Substitutions in a minibinder directed at an Amycolatopsis HTH iclR-type domain-containing protein

Target sequence: MAPEEREAFDKDPLWNSIGQVIWLLRQAERNHLPPLRTIEVASAMRIHQTRASELLNDLERLRRVSARKKGRQVSWSIGPGEL

Starting binder, 94 residues: SEEEEEEEELLRNGKFSARQLALILMVLIRNLEQALEAGPPDPLRRFIKMAREVLKAVEKVEGDEDDPQVIRVIKKFAAKLRKVVKRAEASVSS

This is the structural model for those sequences.
Amino acid sequence: MAPEEREAFDKDPLWNSIGQVIWLLRQAERNHLPPLRTIEVASAMRIHQTRASELLNDLERLRRVSARKKGRQVSWSIGPGEL
Amino acid sequence: SEEEEEEEELLRNGKFSARQLALILMVLIRNLEQALEAGPPDPLRRFIKMAREVLKAVEKVEGDEDDPQVIRVIKKFAAKLRKVVKRAEASVSS
């Protein structure tokens, strides 16, 4: 995605999926909820689980979120630099 | 739209847990606040409709949830959502 498209996408309330994921995980942390499952992120954002997984994996690669893996379960929390 | 009707049906049929509803409340508040800043009324009307259905679903689930932390989160964010909905309703009426 071109930088100009990414900036416009990030500012659009209906298309700012990155901002919503970061905000959601930050809110969960602040309210002392355990790390969120991918399906919980998807349902809260009202997007397909595949799309939520793609966003979360991209954000983990950028170190903006952290994945906790226990067997087959993956749970997501805000990255330490995003608090 | 079909997507909105499916979500309303899921809410009405109790398909979301209390924990999931807490998270839905959080995101919906953000959606409404951003839509208020953006200005166009069509996103506001859609989010207001969804917010009303979510608040109805919260009332059905709140009595059944055992985890006091989840209950606390739901009450906190349901109260906040009600305030933001009033602001959004005023905005689409002007």

The site on this Amycolatopsis protein combined a nonpolar patch (target W23, L24, L36 and A44) with polar side chains (target Q20, E40 and R46). Binder helix 2 lay across the patch, helix 1 reached target R46, and helix 4 met target N31, H32 and L33. No experiment underlies this account, as both structures and outcomes were computed. Each step was compared with the incumbent, the best design up to that point. Residues belong to the binder unless assigned to the target.

1. Versus the starting design, the M26L/N31R variant was predicted to bind far more weakly. M26 had rested on target W23 and L24, and N31 had hydrogen-bonded to target Q20. The variant could not be placed reliably, leaving the responsible substitution unclear.

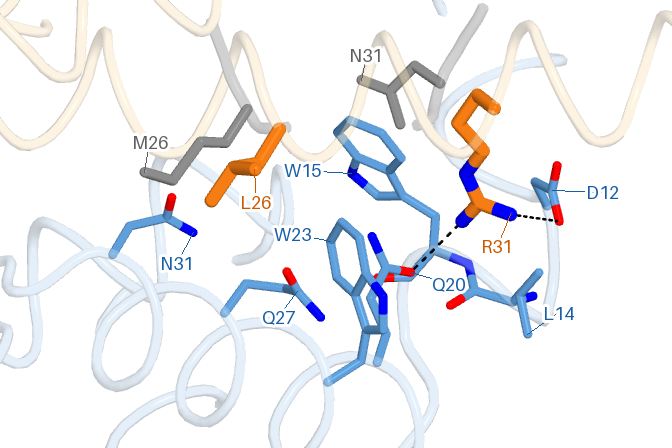
M26L and N31R near target Q20 and W23, with old side chains gray, new ones orange and target residues blue. In every panel, a dashed line is a polar contact in that particular model; a bond that most other predictions lack is treated as absent in the text.

2. The computed outcome of V27A, R30G and V85I was a large loss of binding. V27 had contacted target L24 and A44, R30 had lain against target Q20 and W23, and V85 had no regular partner. No dependable model of the complex emerged to explain the loss.

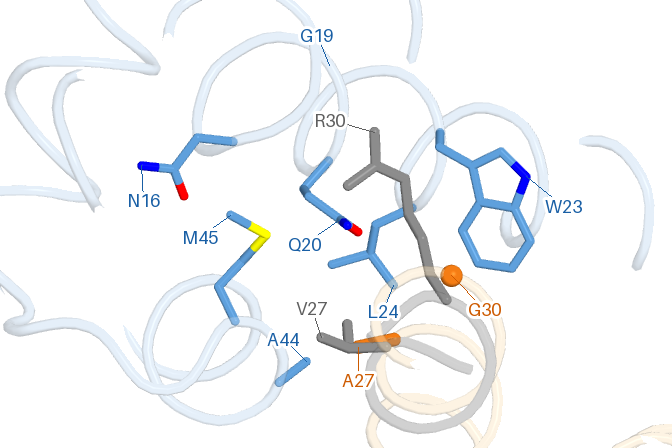
V27A and R30G beside target Q20, W23, L24 and A44.

3. Swapping in I24L and I71K gave a stronger predicted binder, and both were kept. I24 had only grazed target S43 and A44, whereas L24 settled against target A44 and R46; M26 also gained contact with target Q27. Position 71 stayed out of the interface, so a better fit of leucine's branching was the likelier explanation, though it was not tested alone.

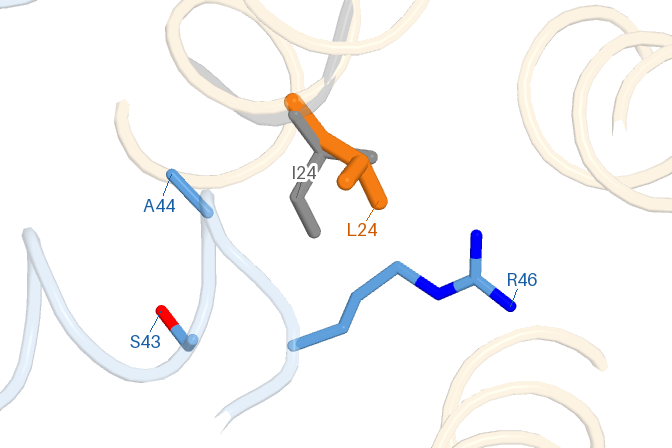
I24L beside target S43, A44 and R46.

4. With L23F, M26L and F77T, predicted affinity fell far below the incumbent's. L23 had contacted target L24, L36 and E40; M26, target W23, L24 and Q27; and F77, target N31. Reshaping three contact residues at once may have spoiled the fit, but the bound arrangement was uncertain.

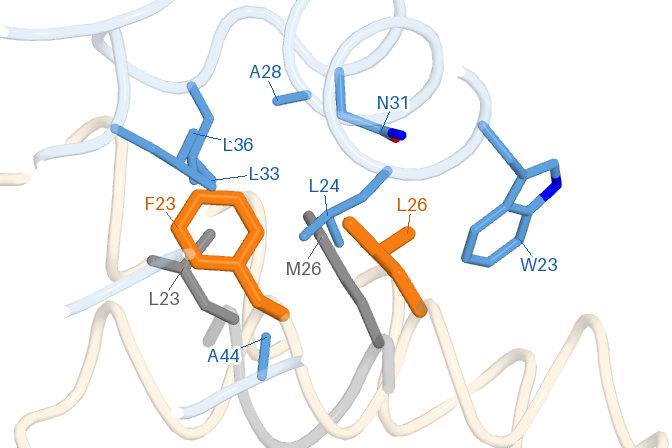
L23F and M26L among target W23, L24 and L36.

5. R30G with N31Q strengthened predicted binding, and the pair was carried forward. R30's packing against target Q20 and W23 gave way to a hydrogen bond from the G30 backbone to target Q20. N31 had by now only brushed target Q20, while the longer Q31 lay against target L14 and Q20 and hydrogen-bonded to target R46. Less bulk beside a longer amide plausibly let helix 2 seat better, although some contacts elsewhere were lost.

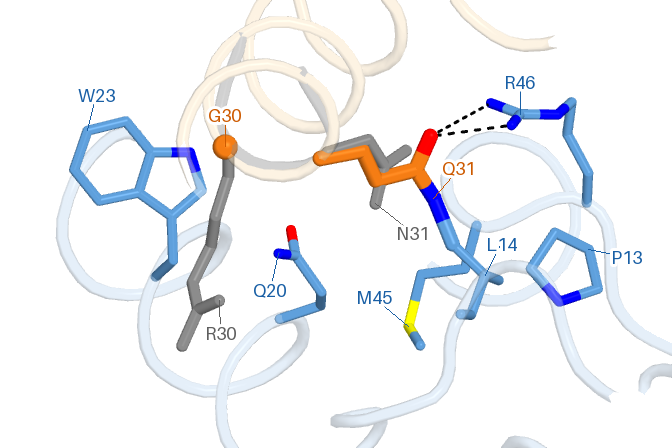
R30G and N31Q near target L14, Q20 and R46, with the old binder laid onto the new pose.

6. The Q34N/F77W variant engaged the target far less strongly than the incumbent in the prediction. Q34 had contacted target W15 and N16 and hydrogen-bonded to target Q20. The binder shifted, leaving N34 just touching target F9 and W77 without the former contact to target N31. The bulkier indole may have been hard to accommodate.

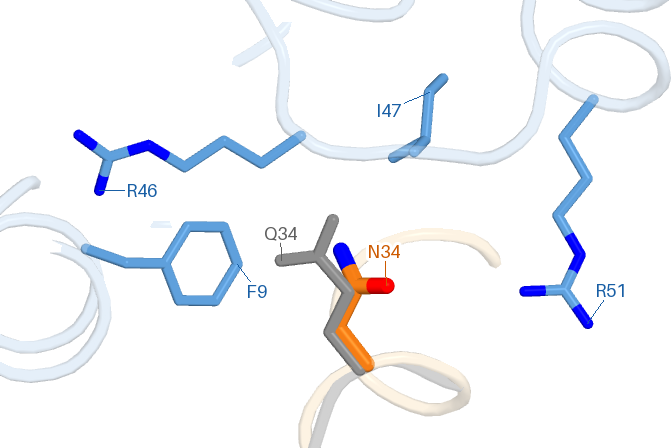
Q34N with target F9, R46, I47 and R51, the old binder laid onto the new pose.

7. Against the incumbent, the E7M/Q20A/F77W variant was expected to be much the weaker binder. E7 and Q20 had both hydrogen-bonded to target S43, and Q20 also to the backbone of target E40. Nonpolar side chains could not replace those bonds, but without a credible complex their part could not be separated from that of F77W.

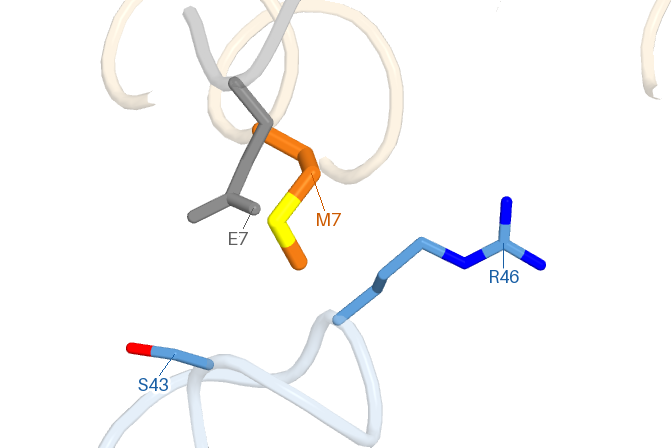
E7M beside target S43 and R46.

8. The modelled outcome of E4Q and F77I was a steep loss of binding. E4 had only skimmed target P13 and R46, whereas F77 had leaned on target N31. This cast suspicion on removal of the ring, although the variant's placement was unresolved.

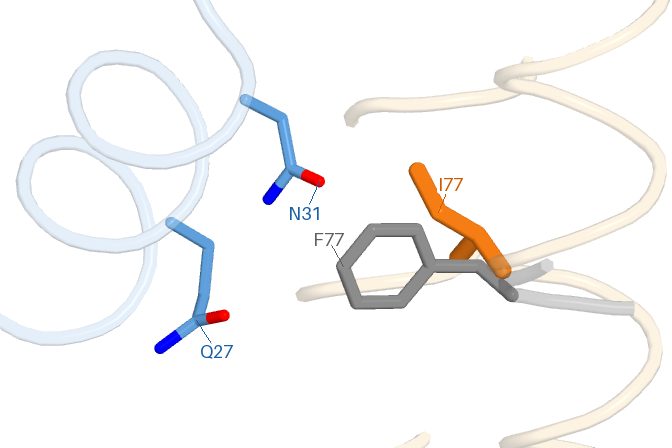
F77I near target Q27 and N31, with the variant laid onto the earlier design's pose.

9. Introducing E4S, F16L and Q34R left a far weaker predicted binder. The first two gave up only marginal contacts. R34 scarcely reached target N16, losing Q34's packing and its hydrogen bond to target Q20. A new bond from Q31 to target Q20 apparently did not compensate.

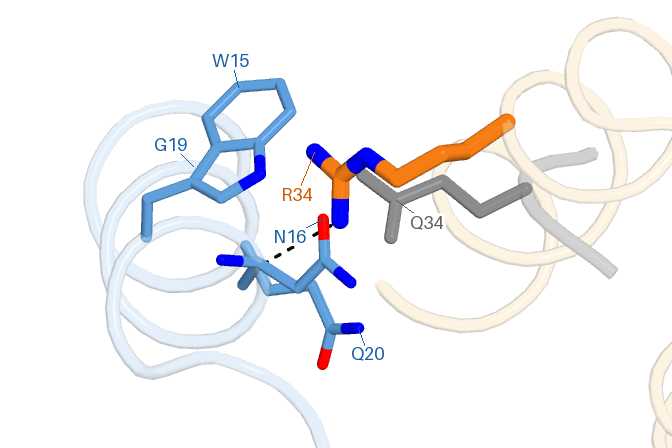
Q34R beside target W15, N16 and Q20.

10. With M26I, V27A and Q34N, computed affinity improved, and this variant became the incumbent. I26 added packing against target W23 while keeping target L24 and Q27. A27 retained only target A44, and N34 made only glancing contacts. Q31, however, gained backbone-mediated hydrogen bonds with target Q20 and M45, suggesting that smaller neighbours let the helix settle. Since A27 and G30 now coexisted, the loss in step 2 presumably reflected V85I or the earlier sequence context.

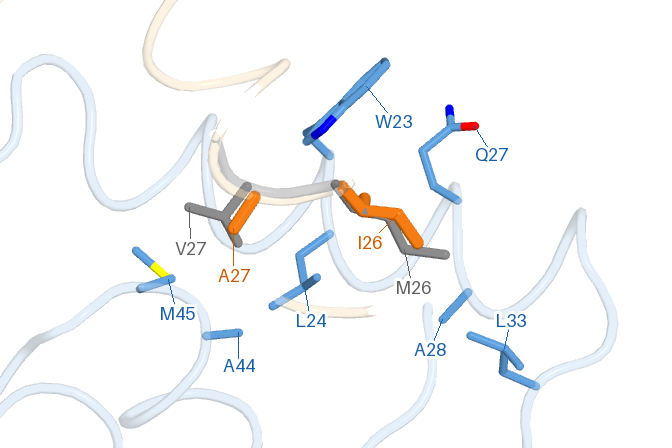
M26I and V27A among target W23, L24, Q27 and A44.

11. Relative to the incumbent, the F16I/L23Q variant was predicted to bind far more weakly. F16 had been peripheral, near target S43, but L23 had nestled against target L36 and E40. A polar amide may suit that spot poorly, though no trustworthy structure was obtained to show it.

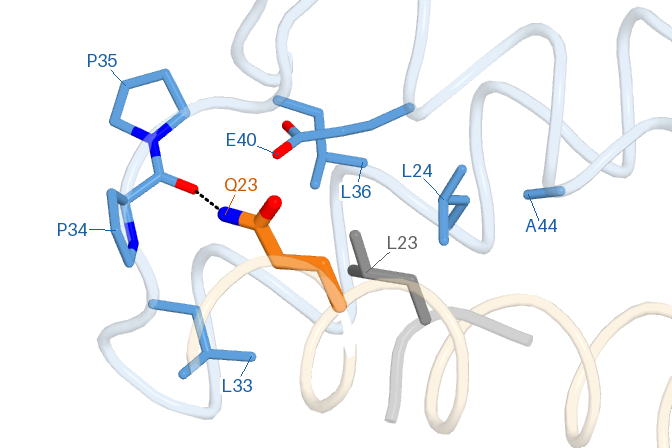
L23Q near target L24, L36 and E40.

12. The predicted result of L24P, L28F and F77M was a large loss of binding. L24 had contacted target A44 and R46, L28 had grazed target R46, and F77 had met target N31. No convincing complex formed. Proline could have distorted helix 2, but its effect was not isolated.

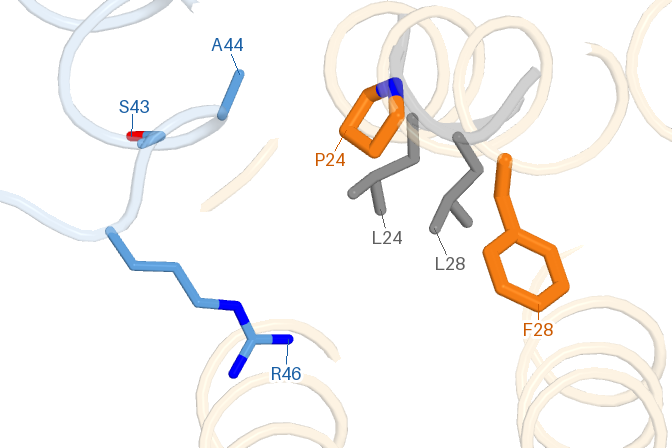
L24P and L28F beside target S43, A44 and R46.

13. Swapping in Q31K, D42N and R46K made the modelled binding much weaker. K31 kept the bond to the backbone of target M45 but lost those to target Q20 and R46, and the binder shifted. Positions 42 and 46 had no lasting target contact before or after. Lysine's side chain cannot accept a hydrogen bond and may have been repelled by target R46.

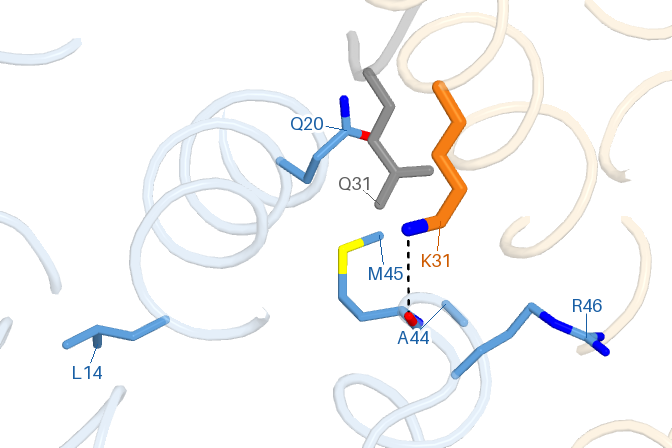
Q31K near target Q20, M45 and R46.

14. G30E, K76R and F77H greatly weakened predicted binding. The G30 backbone had bonded to target Q20, while K76 and F77 had both engaged target N31. Glutamate might have crowded the backbone contact, or helix 4 might have lost its hold; the model was too uncertain to decide.

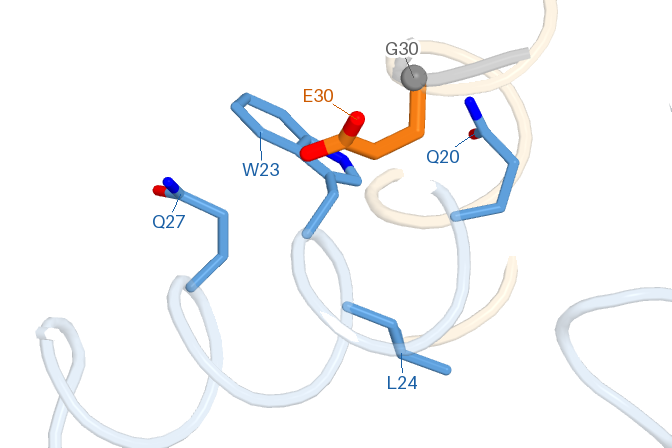
G30E near target Q20 and W23, with the variant laid onto the earlier design's pose.

15. The E7M/F77W variant was computed to engage the target far less strongly than the incumbent. E7 had lain against target R46 and F77 against target N31, and their replacements could not be located reliably. Step 7's outcome thus recurred without Q20A, albeit in a different background.

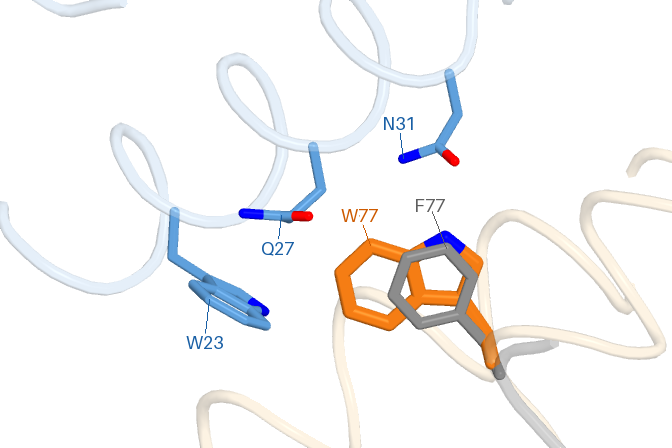
F77W near target W23, Q27 and N31, with the variant laid onto the earlier design's pose.

16. Versus the incumbent, the I74L/S91A variant was predicted to bind about equally well, and it was not adopted. Neither helix 4 position made persistent contact with the target before or after, which probably explained the tolerance.

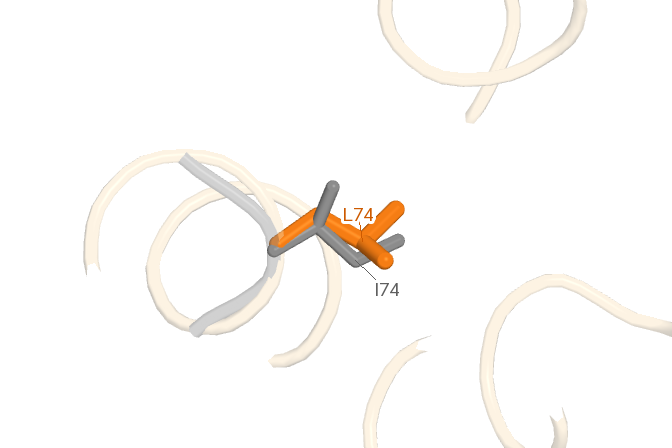
I74L, with no target residue close enough to be drawn.

17. The computed outcome of E4K and F77Y was a severe loss of binding. In this incumbent E4 formed a salt bridge with target R46, so lysine could have turned attraction into repulsion. Tyrosine added a hydroxyl to the ring that had met target N31. With no well-defined complex, either remained a possible cause.

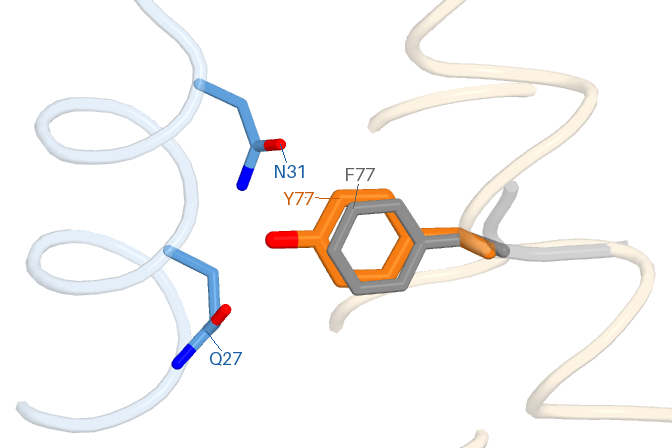
F77Y near target Q27 and N31, with the variant laid onto the earlier design's pose.

The best design came from step 10 and carried I24L, M26I, V27A, R30G, N31Q, Q34N and I71K. It was predicted to bind far better than the starting design, and its interface was modelled with confidence.

Final sequence: SEEEEEEEELLRNGKFSARQLALLLIALIGQLENALEAGPPDPLRRFIKMAREVLKAVEKVEGDEDDPQVKRVIKKFAAKLRKVVKRAEASVSS

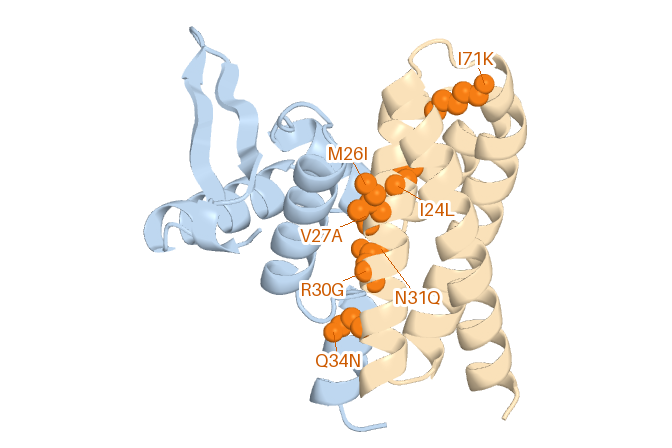
The final complex, with the target pale blue, the binder pale orange and side chains differing from the start as orange spheres.

Overall, the predictions favored an interface carried by helix 2. Aliphatic side chains suited position 23 against target L36 and E40, position 24 against target A44 and R46, and position 26 against target W23, L24 and Q27. Small residues at 27 and 30 were favored alongside a glutamine at 31 that linked target Q20, M45 and R46. At the edges, the preferred design set acidic E4 and E7 by target R46, basic R19 by target E40, and K76 and F77 on target N31.

The predictions argued against proline in helix 2, positive charge at 4, 31 or 34, glutamate at 30, and replacement of E7, L23 or F77. Every variant lacking F77 fared far worse, even with another aromatic ring in its place. Because all substitutions were made in combination, these preferences for single positions remained inferences.